# Designing a minibinder for a Bacteroidales MarR family transcriptional regulator

Target sequence: MKFLCALRDLQRAMVLYENSFLNAYGISLNEGMLLCCLSDKQLKATELAESIELTCSNCSKVIKLAEDKGYIARKIGKEDKRQMLFTLTESGKQKIVEIETNTIALPEVLQDYIKCYENKPNLN

Starting binder: GSSSSSLSNFSIVFLAEIIMKHVKNPKLKEILRKLKELAKAGDPKAPSLYERIVDLLEAGLEDDEEVLDELERAANS

This is the structural model for those sequences.
């Protein structure tokens, strides 16, 4: 019984957070995670998909959204011209700074769960 | 609110993993694993399958083989 109540609370909290994230930054949480993966590095589409736990097909949709908004760019790899690498544009870097500077508070139930899950209490 | 028909793939994967750690029935764990794959793929069946699984848990039917067989078929269709 307590498990199901907690599950519904987590579900509600996740919906609230994702909506707040989109409203505040104009990008989905998936897009935000994509940009974060590219901080200080260039990655292939397959590496991005793995990092944000999407299939390659679905991740391509997220990539397109971020690309259309000008936050990432693609380039052909120097050593392997079959490889398409993604990197942050200057606008993408500024978006990450915006997110880091104006963080959205996690709902309390999510904060509690994340502390247990990550083994990294909120020491910050 | 409960307009969670808009549940994201991220939310479904996260919540499904929590449910997988809680439940004991191996068939239900496998259905949840399939749900995670559907959500990662952005498959439109994932939100409704997630809600059906939660409804099953709320009804106490997690060990009902007939219900689990139906869910498994829905996950694989």
């Amino acid at each position: 019984m307590k498990f199901l109540c907690a599950l519904r609370d987590l579900q509600r909290a996740m919906v609230l957070y994702e909506n707040s994230f989109l409203n505040a930054y104009g990008i989905s949480l998936n897009e935000g995670m994509l940009l974060c993966c590219l901080s200080d590095k260039q990655l292939k589409a397959t590496e991005l998909a793995e990092s944000i736990e999407l299939t390659c097909s679905n991740c391509s949709k997220v990539i397109k959204l971020a690309e259309d908004k000008g936050y990432i760019a693609r380039k052909i790899g120097k050593e392997d011209k079959r490889q398409m690498l993604f990197t942050l544009t200057e606008s993408g870097k500024q978006k990450i700074v915006e997110i880091e500077t104006n963080t959205i508070a996690l709902p309390e139930v999510l904060q509690d769960y994340i502390k247990c899950y990550e083994n990294k209490p909120n020491l910050n | 609110g409960s307009s969670s028909s808009s549940l994201s793939n991220f939310s479904i994967v996260f919540l499904a993993e929590i449910i997988m750690k809680h439940v004991k029935n191996p068939k239900l764990k496998e259905i949840l694993r399939k749900l995670k794959e559907l959500a990662k793929a952005g498959d439109p069946k994932a939100p409704s399958l997630y809600e059906r699984i939660v409804d099953l848990l709320e009804a106490g039917l997690e060990d009902d083989e007939e219900v689990l067989d139906e869910l498994e078929r829905a996950a694989n269709s």

All structures and outcomes here are computed, not measured in an assay.

## Candidate 1

Problem: The reference, meaning the best design so far, is initially the starting binder. How does it respond to p.Ser11Gln, p.Phe14Thr, p.Leu15Ala and p.Tyr50Phe?

Solution: It is predicted to bind far worse, with no reliable placement. Originally, Ser11 and Tyr50 hydrogen-bond to target Glu18 and Gln11 respectively, while Phe14 and Leu15 cover target Met14. Shrinking hydrophobic side chains while removing hydroxyls plausibly undermines both kinds of contact.

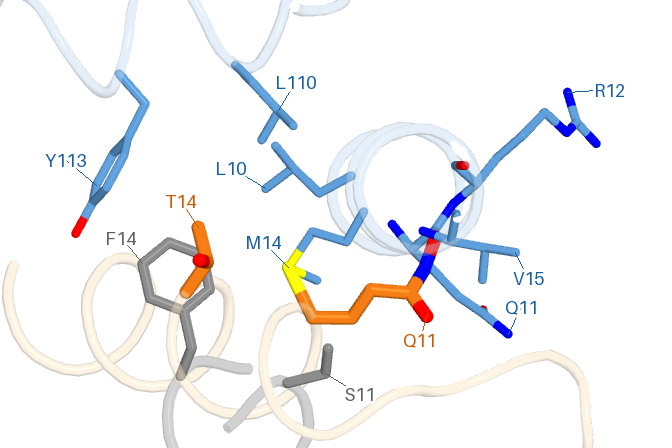
Substitutions p.Ser11Gln and p.Phe14Thr (old side chains gray, new orange) with target Gln11, Met14 and Tyr113 (blue). Only one of the repeated predictions is pictured each time, with dashes for its possible hydrogen bonds; the text counts only contacts that most of the models share.

## Candidate 2

Problem: What follows from p.Leu7Ile in the opening loop and p.Asn9Arg in helix 1?

Solution: Predicted binding is far worse, and the complex becomes uncertain. In the reference, Leu7 touches target Gln11 and Asn9 hydrogen-bonds to target Asn30. Arginine may be too long for that pairing.

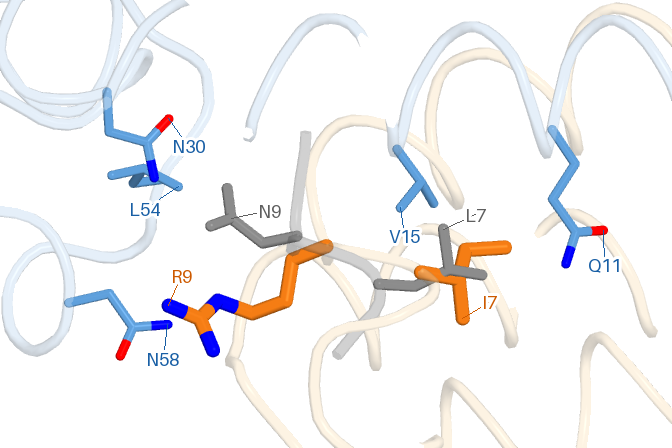
Substitutions p.Asn9Arg and p.Leu7Ile with target Gln11, Asn30 and Leu54.

## Candidate 3

Problem: How do p.Leu7Arg, p.Ser8Arg, p.Ile19Tyr and p.Glu51Lys fare together?

Solution: The candidate is predicted to bind far worse and docks unconvincingly. Glu51's salt bridge with target Arg8 gives way to potential repulsion. Ser8's hydrogen bond to target Glu18 and Ile19's fit against target Leu7 are also at risk.

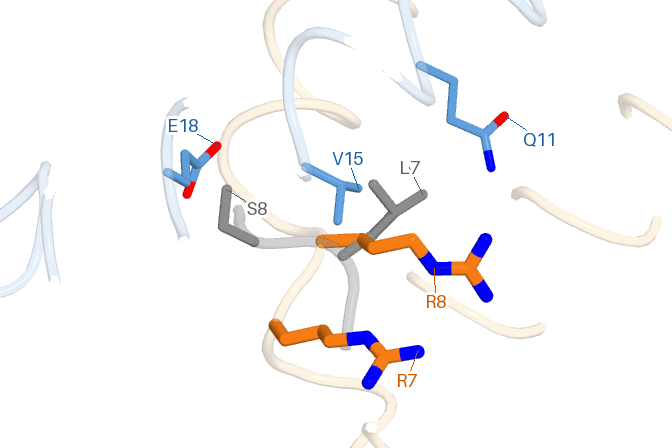
Substitutions p.Leu7Arg and p.Ser8Arg, overlaid on the reference pose, with target Gln11 and Glu18.

## Candidate 4

Problem: What is the effect of p.Ser4Leu, p.Ala41Asn, p.Gly42His and p.Tyr50Leu?

Solution: Modelled binding is far worse, without a dependable pose. Leucine cannot reproduce Tyr50's hydrogen bond to target Gln11. Ala41 and Gly42 only graze target Asn58, but larger residues might distort the end of helix 2.

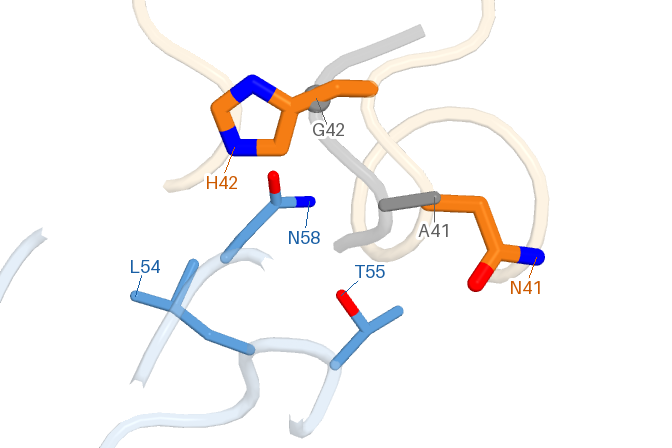
Substitutions p.Ala41Asn and p.Gly42His with target Thr55 and Asn58.

## Candidate 5

Problem: What comes of p.Phe14Val, p.Ile18Val, p.Lys40Met and p.Ala75Val?

Solution: Predicted binding is about the same, so the reference stays. Val14 retains target Met14 and Tyr113, and Val18 retains target Phe3 and Tyr113. Met40 loses target Leu54 but preserves hydrogen bonds to target Thr55 and Asn58, which use the binder's backbone. Val75 makes no lasting contact.

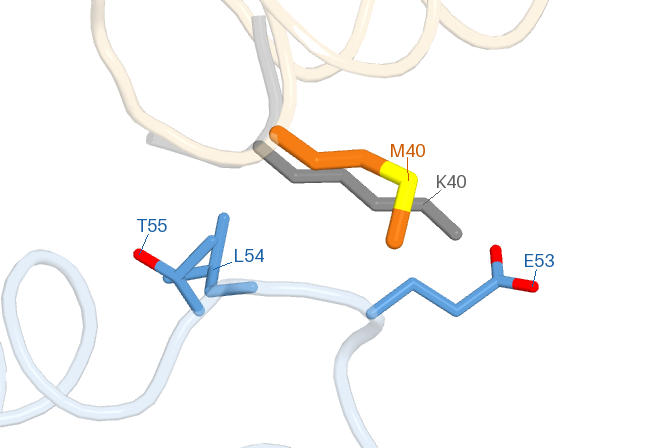
Substitution p.Lys40Met with target Glu53, Leu54 and Thr55.

## Candidate 6

Problem: How does helix 1 respond to p.Phe14Leu and p.Ile19Arg?

Solution: The pair is predicted to bind far worse, and no trustworthy complex emerges. Leu14 remains hydrophobic, whereas Arg19 brings charge where isoleucine meets target Leu7, making it the likelier cause.

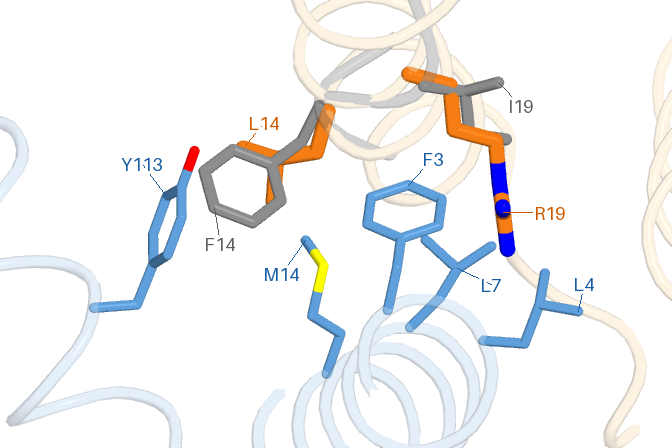
Substitutions p.Phe14Leu and p.Ile19Arg, overlaid on the reference pose, with target Leu7 and Met14.

## Candidate 7

Problem: What happens with p.Ser4Leu, p.Ser11Met, p.His22Leu and p.Lys40Gly?

Solution: Binding is expected to be far worse, with the placement unresolved. Met11 lacks serine's hydroxyl for target Glu18, and Leu22 replaces a ring lying against target Phe3. Gly40 may loosen the backbone that bonds to target Thr55.

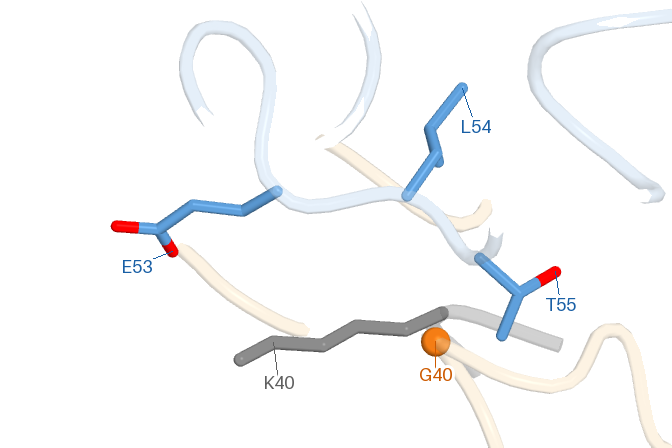
Substitution p.Lys40Gly with target Glu53, Leu54 and Thr55.

## Candidate 8

Problem: Where do p.Ile19Asp and p.Glu37Asn leave the binder?

Solution: It is predicted to bind far worse and finds no clear pose. Glu37 has no regular target partner, so suspicion falls on Asp19 beside target Leu7. Burying a charge of either sign there is probably costly.

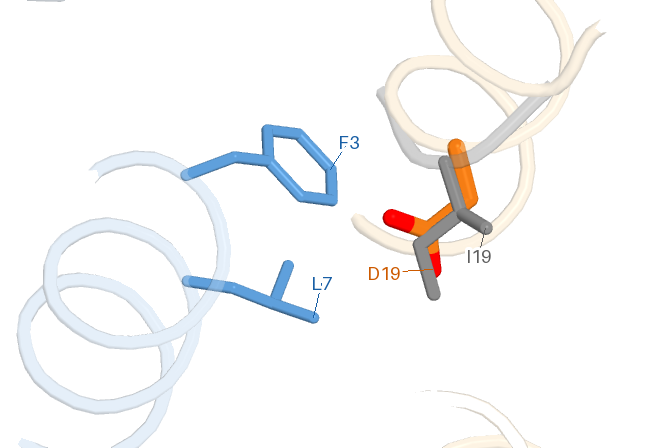
Substitution p.Ile19Asp, overlaid on the reference pose, with target Phe3 and Leu7.

## Candidate 9

Problem: What do p.Phe14Val and p.Ile18Val do on their own?

Solution: This candidate is predicted to bind better and becomes the reference. Val14 keeps target Met14 but loses Tyr113, while Val18 still meets target Phe3 and Tyr113. The contacts do not explain the gain, though smaller side chains may seat helix 1 more comfortably. Candidate 5's other substitutions apparently offset this benefit.

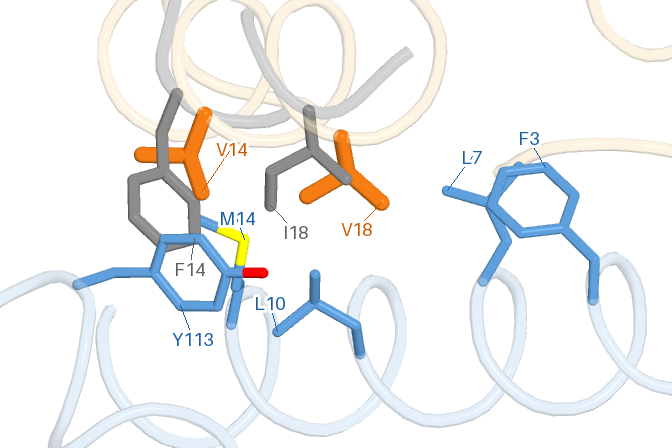
Substitutions p.Ile18Val and p.Phe14Val with target Phe3, Met14 and Tyr113.

## Candidate 10

Problem: How do p.Ser2Pro and p.Phe10Leu compare with the reference?

Solution: Predicted binding is better, and both carry forward. Leu10 gives up phenylalanine's contact with target Met14 but holds target Leu29 and Met33, perhaps fitting them with less strain. Position 2 has no stable contact before or after, though an indirect contribution remains possible.

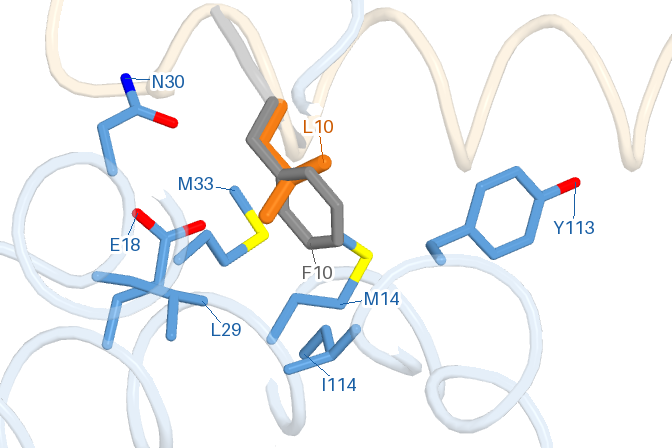
Substitution p.Phe10Leu with target Met14, Leu29 and Met33.

## Candidate 11

Problem: What results from shortening side chains through p.Leu7Val and p.Glu17Asp?

Solution: The binder is predicted to bind worse, so the reference stands. Position 7 still touches target Gln11, and position 17 still lacks a consistent partner. Contacts leave the decline unexplained, although aspartate generally suits helices less than glutamate.

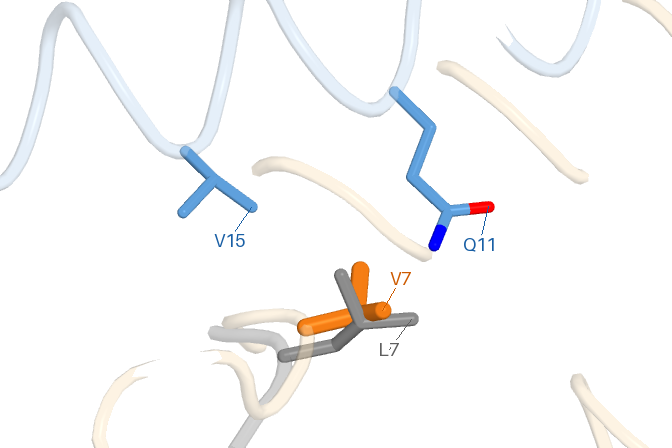
Substitution p.Leu7Val with target Gln11 and Val15.

## Candidate 12

Problem: How does the reference take p.Leu7Phe, p.Leu10Val, p.Leu15Val and p.Leu57Trp?

Solution: Computed binding is far worse, with no credible docking. The valines may fall short where Leu10 reaches target Leu29 and Met33 and Leu15 reaches target Leu10 and Gln11. Bulky Trp57 could crowd target Leu4.

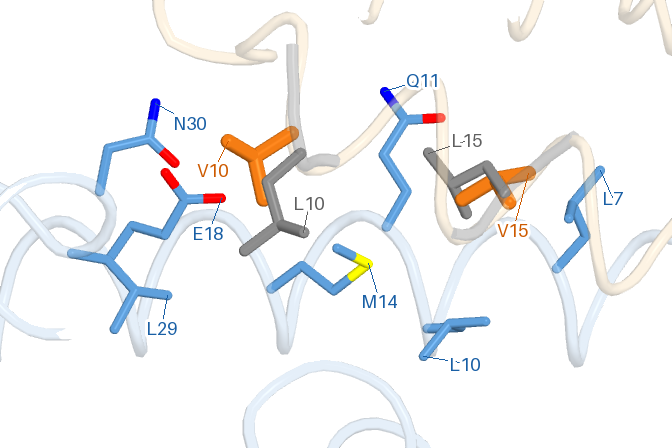
Substitutions p.Leu10Val and p.Leu15Val, overlaid on the reference pose, with target Leu10, Gln11 and Leu29.

## Candidate 13

Problem: What if p.Leu7Val and p.Glu17Asp come with p.Ile12Val and p.Val13Arg?

Solution: Together they are predicted to bind better, and all four enter the reference. Where Val13 only brushes target Glu53, Arg13 lies against it and forms a salt bridge. Val7 keeps target Gln11, while Val12 and Asp17 have no firm contacts. Comparison with candidate 11 credits the changes at 12 and 13, most plausibly the new charge pair.

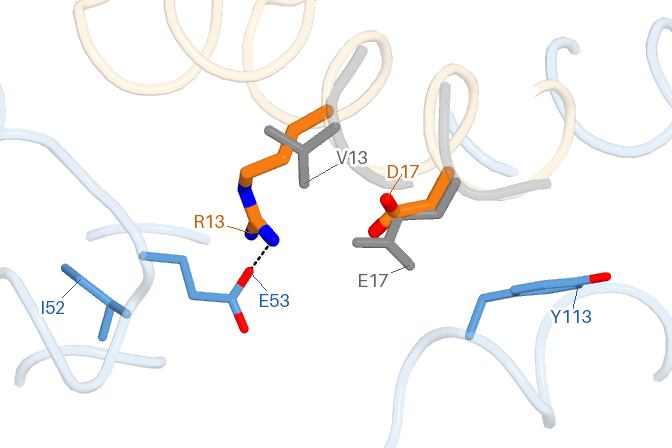
Substitutions p.Val13Arg and p.Glu17Asp with target Ile52, Glu53 and Tyr113.

## Candidate 14

Problem: What is the outcome of p.Leu10Val, p.Ala41Lys, p.Tyr50Gln and p.Val54Met?

Solution: The candidate is predicted to bind far worse. Val10 keeps target Leu29 and Met33, Lys41 gains target Thr55, and Met54 gains target Leu7 and Arg8. However, Gln50 loses tyrosine's hydrogen bond to target Gln11, and binder Ile19 and Leu57 leave target Phe3 and Leu4. These losses may outweigh the additions.

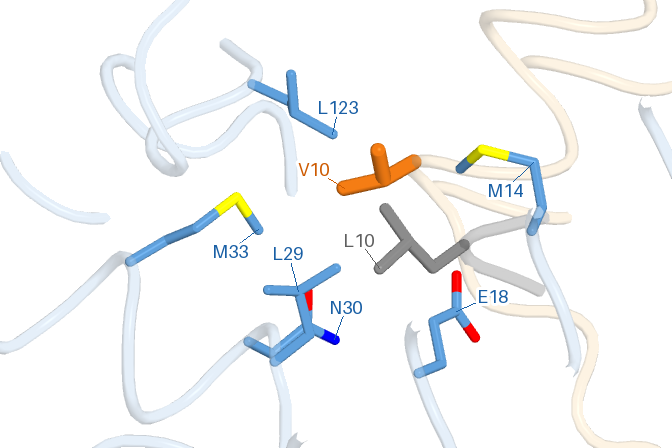
Substitution p.Leu10Val with target Leu29, Asn30 and Met33.

## Candidate 15

Problem: How does the reversion p.Val7Leu fare alongside p.Tyr50Gln?

Solution: Predicted binding is far worse. Leu7 meets target Val15 instead of Gln11. Gln50 hydrogen-bonds to target Gln11 but lacks tyrosine's packing, and binder Ile19 and Leu57 again release target Phe3 and Leu4. Since earlier references tolerate Leu7, the missing ring is the stronger suspect.

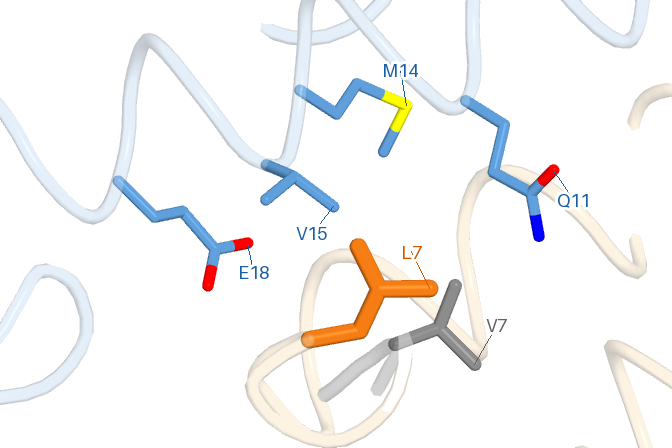
Substitution p.Val7Leu with target Gln11 and Val15.

## Candidate 16

Problem: What do p.Leu10Val and p.Tyr50Phe do together?

Solution: They yield a binder predicted to bind worse. Val10 now only skims target Leu29 and Met33, and Phe50, without a hydroxyl, scarcely reaches target Gln11. Binder Glu51 gains bonds to target Arg8 and Gln11, apparently too little to compensate.

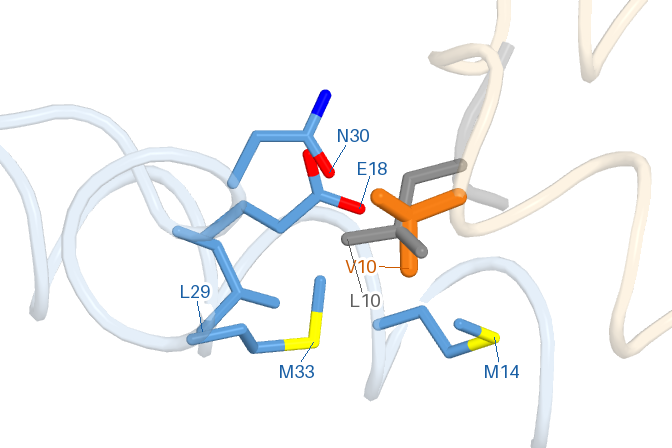
Substitution p.Leu10Val with target Met14, Leu29 and Met33.

## Candidate 17

Problem: What follows from p.Leu15Arg, p.Lys40Glu, p.Tyr50Phe and p.Glu58Ala?

Solution: Binding is predicted to be far worse, with an uncertain pose. Arg15 puts charge where leucine meets target Leu7 and Leu10, and Glu40 may repel target Glu53. Phe50 cannot hydrogen-bond to target Gln11, nor Ala58 form a salt bridge with target Arg8. Any could contribute.

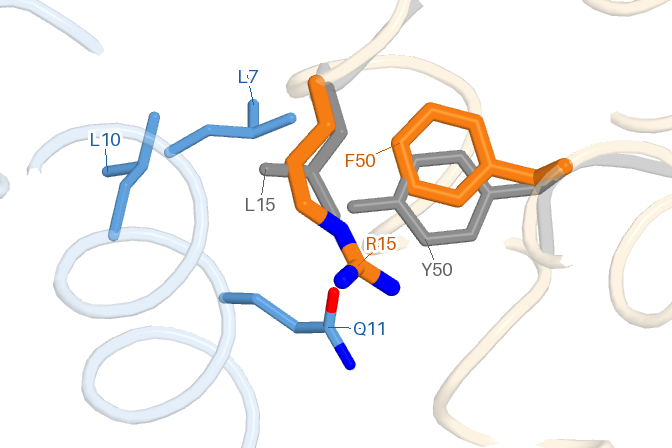
Substitutions p.Leu15Arg and p.Tyr50Phe, overlaid on the reference pose, with target Leu7, Leu10 and Gln11.

## The final design

Candidate 13 is the best overall, with a confidently modelled interface, and is predicted to bind far better than the starting binder. It carries p.Ser2Pro, p.Leu7Val, p.Phe10Leu, p.Ile12Val, p.Val13Arg, p.Phe14Val, p.Glu17Asp and p.Ile18Val.

Final binder: GPSSSSVSNLSVRVLADVIMKHVKNPKLKEILRKLKELAKAGDPKAPSLYERIVDLLEAGLEDDEEVLDELERAANS

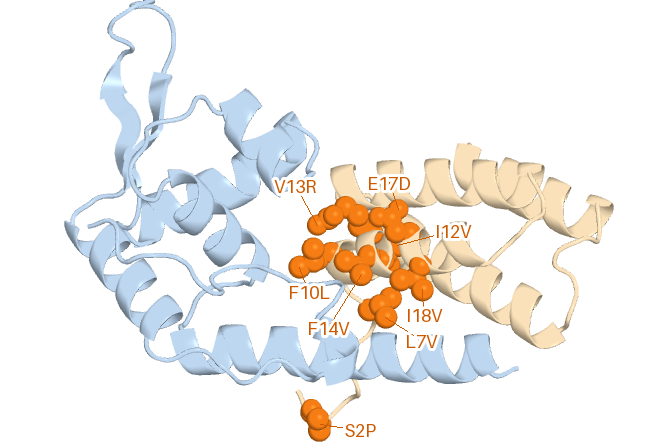
The final complex, with the target pale blue, the binder pale orange and side chains differing from the start as orange spheres.

## What this target wants

The predictions favor moderately sized aliphatic side chains along binder helix 1. Leu10 meets target Leu29 and Met33, while Val14, Leu15, Val18 and Ile19 cover target Phe3, Leu7, Leu10, Met14 and Tyr113. Binder His22 and Leu57 add packing against target Phe3 and Leu4, respectively.

Around this core, they favor matched polar partners: binder Ser8 and Ser11 for target Glu18, Arg13 for target Glu53, Glu58 for target Arg8, and Tyr50's ring and hydroxyl for target Gln11. Binder position 40 supplies backbone hydrogen bonds to target Thr55 and Asn58.

They disfavor charge at binder positions 15 and 19, valine at 10, and replacing Ser11 or Tyr50. Because every candidate combines substitutions, these individual preferences remain inferences.